# Mutating a minibinder against a DUF222 domain-containing protein

Target, a DUF222 domain-containing protein from Micrococcales: MPTFHDPVADAAEAHEVLRALAHASRTFDDPAHTYTVMGELLGGLRSLAQVLEQVATAHTWDESRAHTDSGDHWAGVEEAFAAANALRRAASLVRRAELAVDQASQHSGRVAWAPATERRGTSPERAPRALFGDGDRFAHRALSERRGLSL

Starting minibinder: NSGELTDEQIEMLYRMAKVAVRPGVTEKEAEEAFKRMMKDSGYDPELLALMEETFMAFFRELKQ

A model of the two together, with the target as the first chain:
């Protein structure tokens, strides 16, 4: 349950919900549900960019308290500003990710999904034997990882 | 497009300059501190140059 006033608790809850979504989205019973999930992800990315900006601002709000582990105050203040500037970069990257998901959503909105015909002809369960053994998931994952690494 | 700083960026640069102003800090040292604070910011070089110019102007003003 979000608190709306405790950012530490709410960050932990967001982490757990994203982990649960990563598990739940390993399979989709109906590919039409992907459009709904993308809509929610767009809202999540907007909120995440805002959180990153606010965390950046929080690093420099009271710099008088900053120091390094060795007690160096001025080095601590410089690190707080460096962290804030890196977090503002992160927010910008998340906004770019939002744009890419929005483009994907526009394409997705033009797709219509035919009913699942493979279930019509089978009595209870005759799933294909090699569902998890083929290279389909590997090839798709490798392409995605390559795109993600080329920031 | 890149010739202007937002009000938020100007405020940030002013606050950075305030923490850089200390007894005995030279302009060279302030410039080096700016570069350390902006090292991972990701701004393009033209915008960074404008930000540095603005930061140094604030530093000189505050040092008076």
């Amino acid at each position: 349950m979000p608190t709306f006033h405790d950012p530490v608790a709410d960050a932990a809850e967001a982490h757990e919900v994203l982990r649960a979504l990563a598990h739940a989205s390993r399979t989709f019973d109906d590919p039409a549900h992907t459009y709904t999930v993308m809509g929610e992800l767009l809202g999540g990315l907007r909120s995440l960019a805002q959180v990153l900006e606010q965390v950046a601002t929080a690093h420099t709000w009271d710099e008088s308290r900053a120091h390094t582990d060795s007690g160096d105050h001025w080095a601590g203040v410089e690190e707080a500003f460096a962290a804030a500037n890196a977090l503002r970069r992160a927010a910008s990257l998340v906004r770019r990710a939002e744009l890419a998901v929005d483009q994907a959503s526009q394409h997705s909105g033009r797709v219509a999904w035919a009913p699942a015909t493979e279930r019509r002809g089978t009595s209870p369960e005759r799933a294909p034997r090699a569902l998890f053994g083929d290279g389909d998931r590997f090839a798709h994952r490798a392409l995605s990882e390559r795109r993600g690494l080329s920031l | 497009n890149s010739g202007e700083l937002t009000d938020e960026q100007i405020e940030m640069l002013y606050r950075m300059a305030k923490v850089a102003v200390r007894p005995g800090v030279t302009e060279k040292e302030a410039e080096e501190a700016f570069k350390r604070m902006m090292k991972d910011s990701g701004y393009d070089p033209e915008l960074l140059a404008l930000m540095e110019e603005t930061f140094m102007a604030f530093f000189r003003e505050l040092k008076q």

Every structure and effect described here comes from computational prediction of the binding interface, with nothing measured experimentally.

(1) The predicted effect of R15→K/A33→S is positive. On binder helix 1, arginine makes a salt bridge with target E63 and both packs against T60 and hydrogen-bonds to its backbone; lysine instead lies against target F81. On helix 2, serine's hydroxyl turns a glancing contact with target E78 into a hydrogen bond. Either change could explain the gain, and both carry forward.

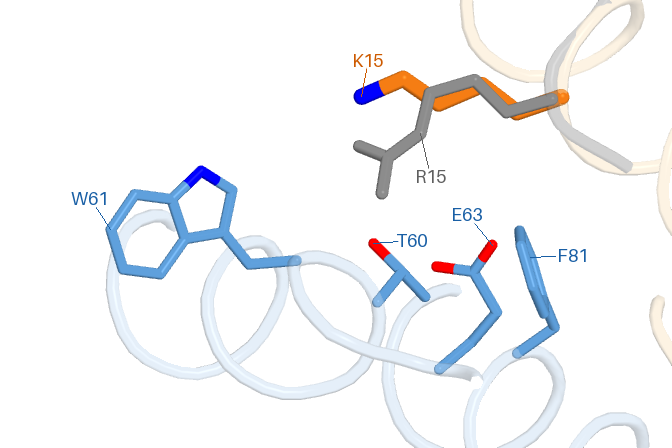
R15→K beside target T60, W61, E63 and F81, with the old side chain gray, the new one orange and target residues blue. In every panel, a dashed line is a polar contact in that particular model; the text counts only contacts that most of the models share.

(2) M16→I/G42→Q is expected to hurt badly and is discarded. M16, on helix 1, normally rests against target F81, while loop residue G42 grazes target R89. The mutant cannot be placed reliably on the target. Branched isoleucine may fit the aromatic ring poorly, or the loop may need glycine's flexibility.

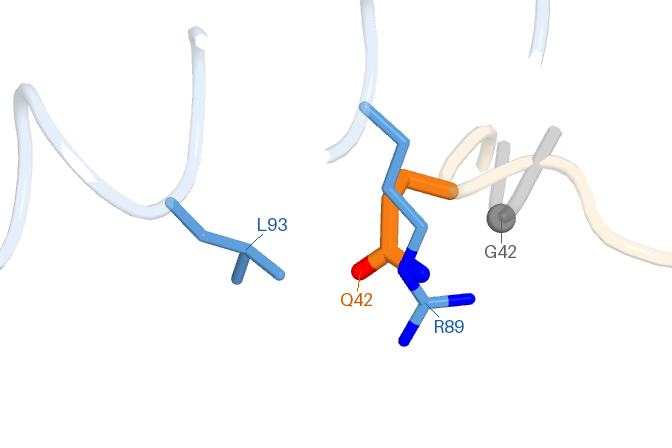
G42→Q near target R89 and L93, with the mutant overlaid on the earlier design's pose.

(3) With the loop mutations R22→T/D40→T/G42→Y, the design is far less likely to bind, by the model. R22 normally lies against target W74, D40 brushes target A86 and R89, and G42 also skims R89. No dependable pose emerges, so the cause is uncertain, though threonine may be too short to reach the tryptophan. None is kept.

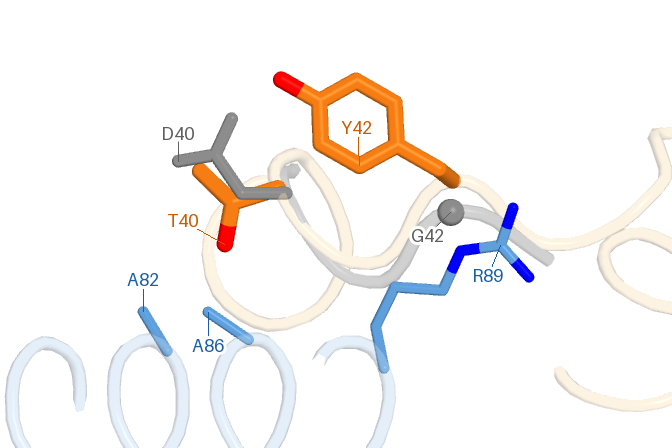
D40→T and G42→Y with target A82, A86 and R89.

(4) K15→T/M37→I is predicted to be harmful and is dropped. Both original residues touch target F81, and M37, on helix 2, also packs against target E78 and hydrogen-bonds through its backbone to N85. The mutant's placement is uncertain, but shorter, branched side chains may cover the ring less well.

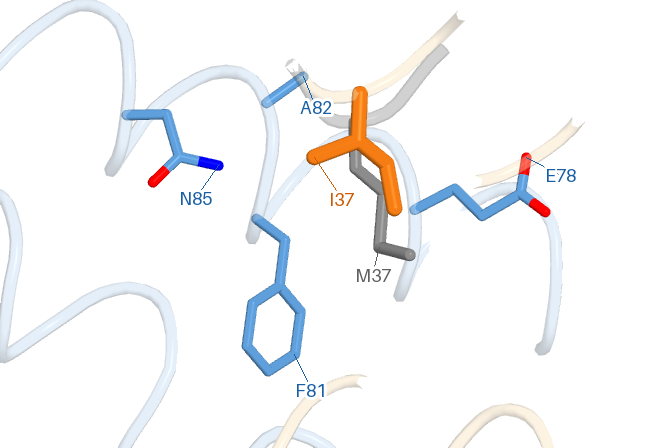
M37→I overlaid on the earlier design's pose, among target E78, F81, A82 and N85.

(5) For M16→F/L62→R, the predicted effect is negative, and neither stays. L62, on helix 3, has no consistent target contact, and the mutant lacks a trustworthy pose. Rigid phenylalanine may not fit against target F81 as methionine does, or arginine may disturb the binder's own packing.

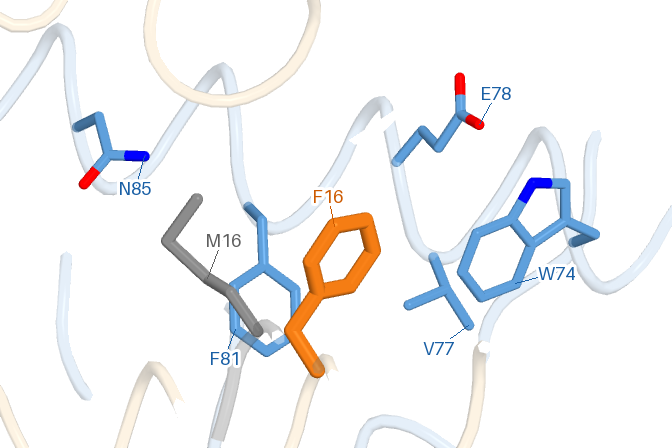
M16→F with target W74, V77, E78, F81 and N85.

(6) M12→N/A20→T, both on helix 1, is expected to help. M12 only skims target N85 and R88, whereas asparagine's amide hydrogen-bonds to N85. Position 20 makes no lasting target contact either way, so the new polar pairing is a plausible, though unisolated, cause. This becomes the best design so far.

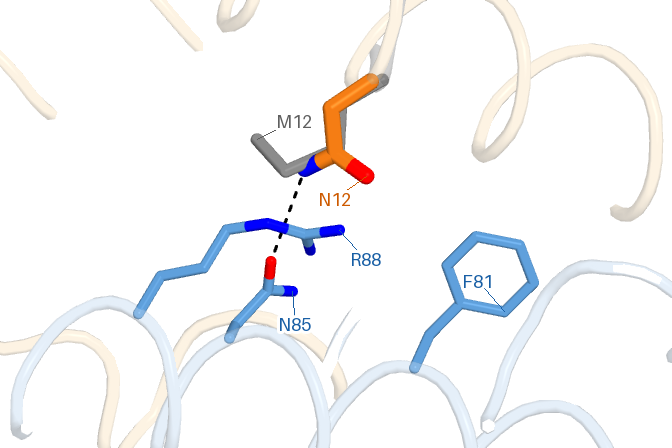
M12→N beside target F81, N85 and R88.

(7) R36→N/S41→W is predicted to be strongly deleterious and is set aside. On helix 2, R36's salt bridge with target E78 gives way to a hydrogen bond and packing. In the loop, tryptophan merely grazes target N85 and R89, as serine does. Binder K39 gains a salt bridge with target E79, and binder Y43 settles against target R89, but these apparently cannot offset the lost charge or added bulk.

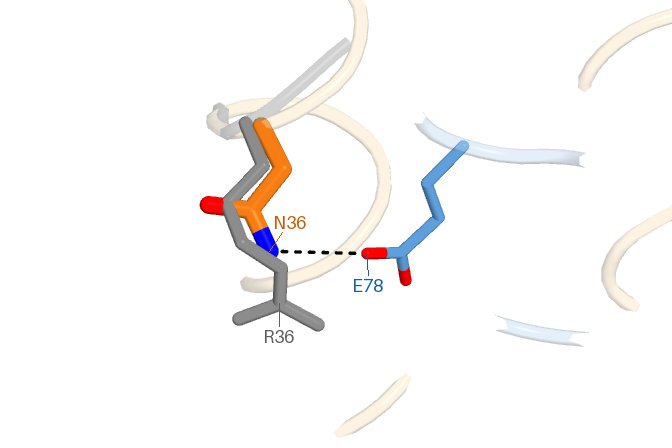
R36→N next to target E78.

(8) S33→A/D40→R makes binding less likely, by the model, and is not adopted. Removing the hydroxyl at 33 eliminates its hydrogen bond to target E78. Arginine at 40 loses the faint contacts with target A86 and R89, perhaps through repulsion from the latter. Either loss could contribute.

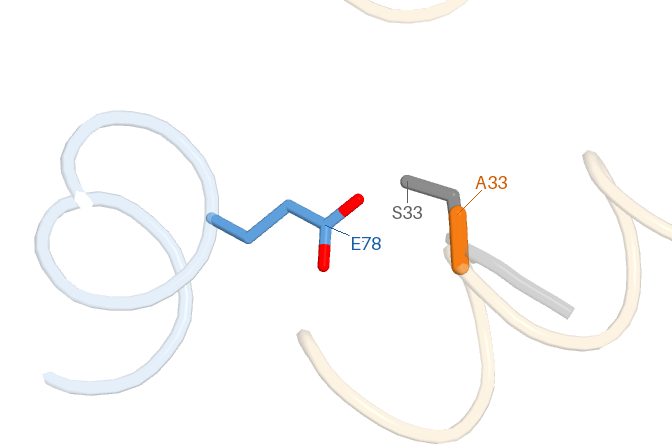
S33→A next to target E78.

(9) K15→F/V19→M has a strongly negative predicted effect, so both are abandoned. Phenylalanine keeps the contact with target F81 and adds T60. On the same helix, V19 nestles among target E63, V77 and F81; methionine retains only E63 and F81. The contacts hardly explain so large a drop, though crowding around the ring is possible.

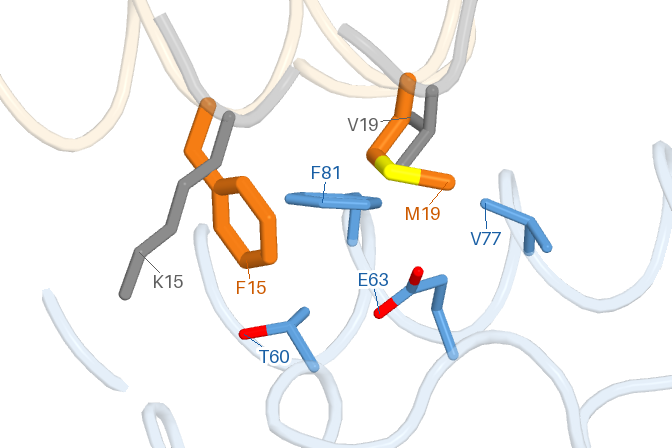
V19→M and K15→F with target T60, E63, V77 and F81.

(10) N1→S/V25→I/L47→M is predicted to be beneficial, and all three carry forward. Positions 1 and 25 lie in loops and 47 on helix 3. None steadily touches the target before or after, so their contacts do not explain the gain.

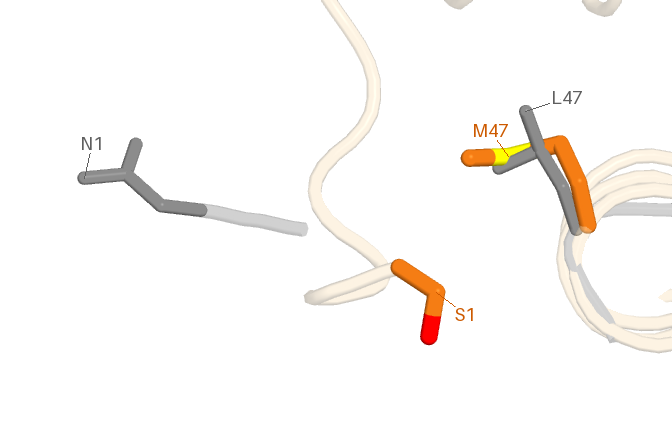
N1→S and L47→M, with the old binder overlaid on the new pose and no target residue close enough to draw.

(11) N12→Q/M37→Y is expected to hurt considerably and is rejected. In the best design so far, N12 hydrogen-bonds to target R88 as well as N85; the longer glutamine only brushes R88. Tyrosine preserves methionine's contacts, but its surroundings shift. Binder K15 gains contact with target T60 and binder R36 packs against target E78, while binder V19 and M38 lose target V77 and N85, respectively. A poorer fit around N85 may be responsible.

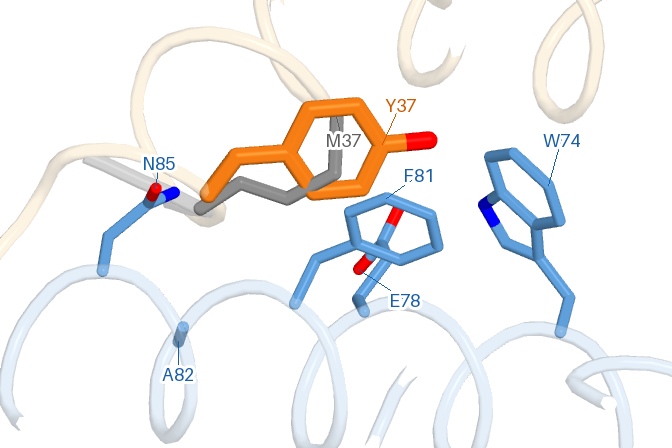
M37→Y among target W74, E78, F81, A82 and N85.

(12) V19→I/R36→L/M37→E leaves the design much less likely to bind, by the model, and is discarded. No reliable complex is predicted. Leucine cannot form R36's salt bridge with target E78, and glutamate puts a negative charge where M37 meets that same acid and F81. Isoleucine also adds bulk near target E63, V77 and F81. Any of these could matter.

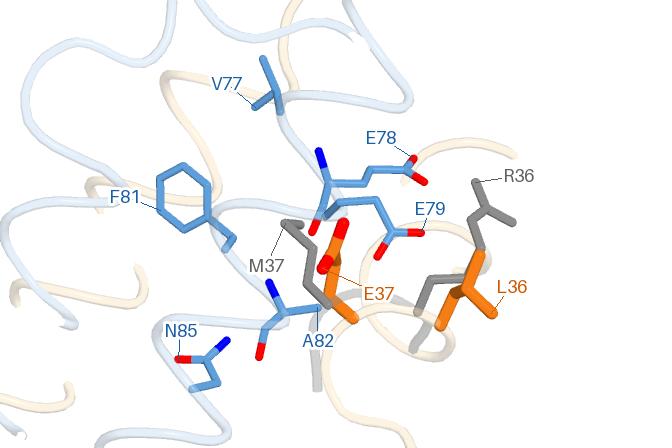
M37→E and R36→L overlaid on the earlier design's pose, with target V77, E78, E79, F81, A82 and N85.

(13) N12→H/R22→M is predicted to be very harmful, and neither is retained. Histidine keeps the hydrogen bond to target N85, loses the one to R88 and leans on F81. Methionine still covers target W74, now joined by binder T20, and binder K15 hydrogen-bonds to the backbone of target T60. With so much preserved, the size of the penalty is unexplained.

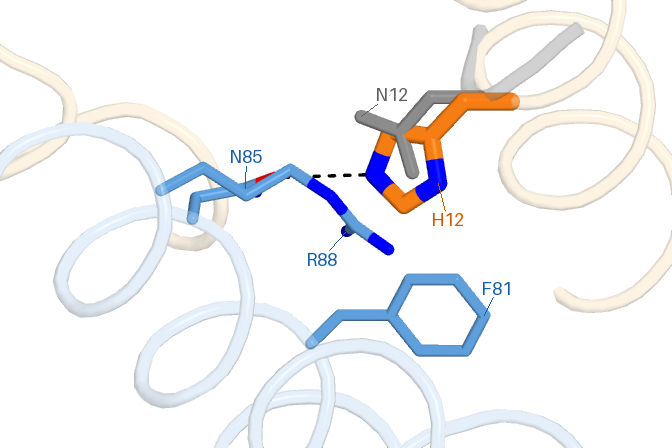
N12→H beside target F81, N85 and R88.

(14) V19→A/E52→L has a positive predicted effect and becomes the best design so far. Alanine gives up target V77 but still touches E63 and F81, so the V77 contact appears dispensable. A smaller residue may let helix 1 sit more comfortably, although position 52, on helix 3 and without steady target contact, could act indirectly.

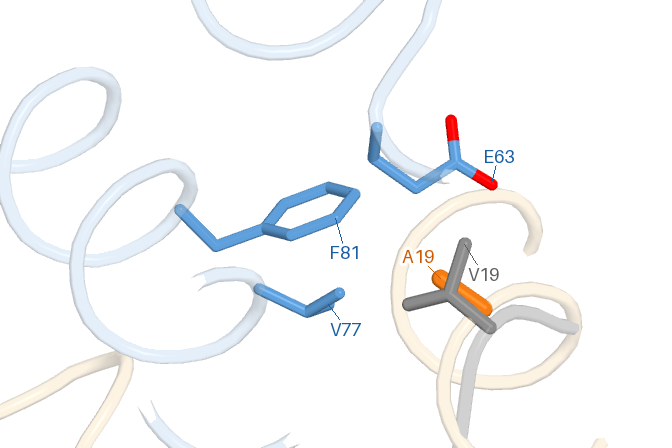
V19→A with target E63, V77 and F81.

(15) A19→L/S41→D is predicted to be highly deleterious and is dropped. The mutant finds no convincing pose. Leucine may overfill the space beside target E63 and F81, in keeping with the earlier enlargements at 19. Aspartate could also unsettle the loop near target N85 and R89.

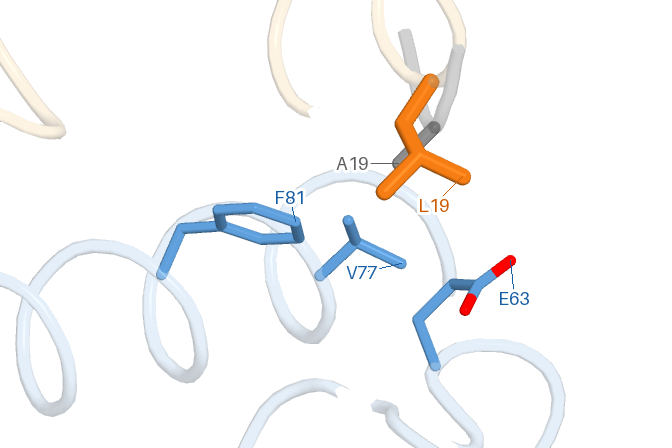
A19→L with target E63, V77 and F81.

(16) E8→D/K15→R/D40→F is expected to hurt, and none is kept. Position 8, on helix 1, has no stable target contact either way, and arginine rests on target F81 just as lysine does. Phenylalanine only skims target N85, A86 and R89. The contacts reveal no clear cause, though the loop loses a negative charge near that arginine.

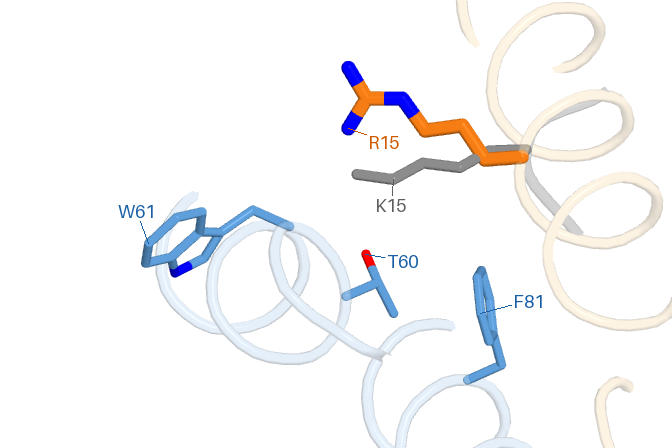
K15→R beside target T60, W61 and F81.

(17) With R36→E/D40→A, the predicted effect is negative, so the design stays unchanged. Glutamate still touches target E78 but loses the salt bridge and approaches the like charge of target E79, suggesting repulsion. Alanine makes only light contact with target N85, A86 and R89. Binder S33 gains packing against E78 and binder K39 a salt bridge with E79, without making up the difference.

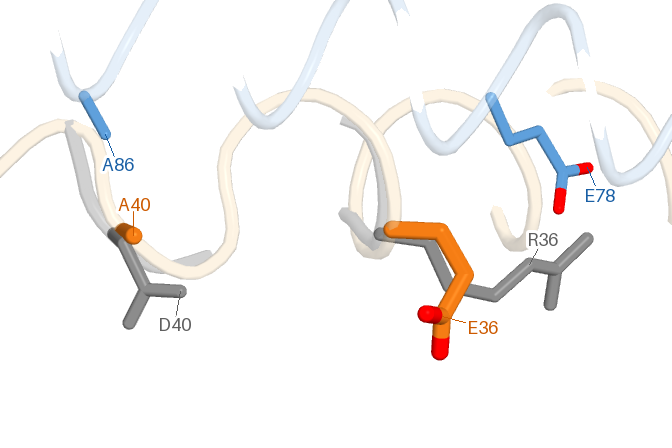
R36→E and D40→A with target E78 and A86.

(18) K15→R/S41→M is far less likely to bind, by the model, and is rejected. Arginine maintains the contact with target F81. Where serine grazes the target, methionine packs against its N85 and A86 and makes a backbone hydrogen bond to R89. The added contacts leave the loss unexplained.

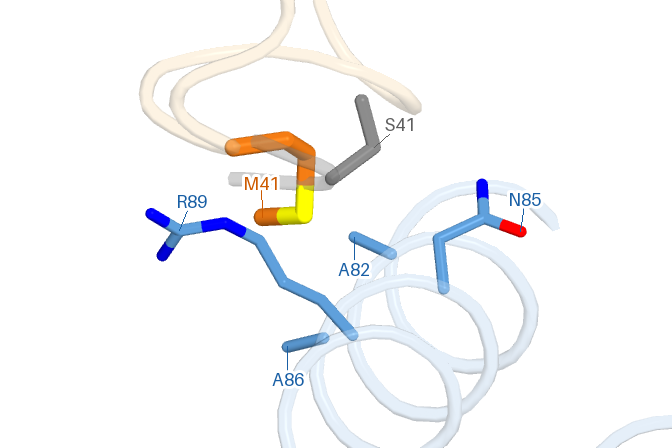
S41→M among target A82, N85, A86 and R89.

The best design overall carries N1→S/M12→N/R15→K/V19→A/A20→T/V25→I/A33→S/L47→M/E52→L. Its interface is confidently modelled, and it is predicted to be far more likely to bind than the starting design.

Final sequence: SSGELTDEQIENLYKMAKATVRPGITEKEAEESFKRMMKDSGYDPEMLALMLETFMAFFRELKQ

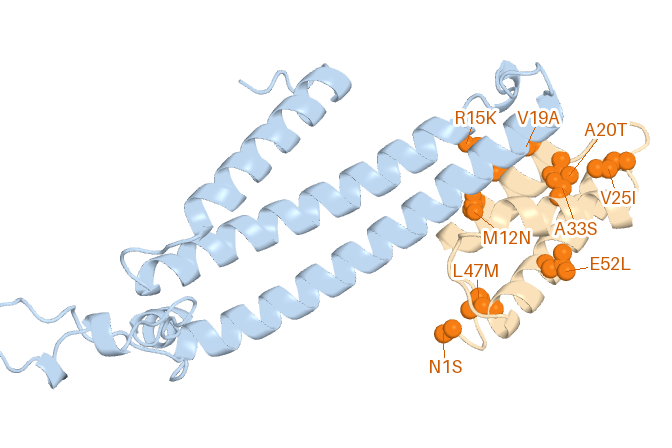
The final complex, with the target pale blue, the binder pale orange and side chains that differ from the start as orange spheres.

The predictions favor a binder that surrounds target F81 with flexible, unbranched side chains: K15 and M16 from helix 1 and M37 from helix 2. Beside them, a small residue suits position 19, against target E63 and F81. Polar contacts flank this core. Target E78 pairs with a hydroxyl at binder position 33 and a positive charge at 36. Target N85 hydrogen-bonds to the binder's short N12 amide and M37 backbone, with M38 packed alongside. Binder R22 lies against target W74.

The predictions disfavor larger residues at 19, branched or aromatic replacements at 15, 16 and 37, and neutral or acidic residues at 36. Every mutant altering loop positions 40 to 42 also fares worse, even when it gains contacts. Because the mutations always come in combination, each of these preferences is an inference, and no single mutation can claim the credit or blame.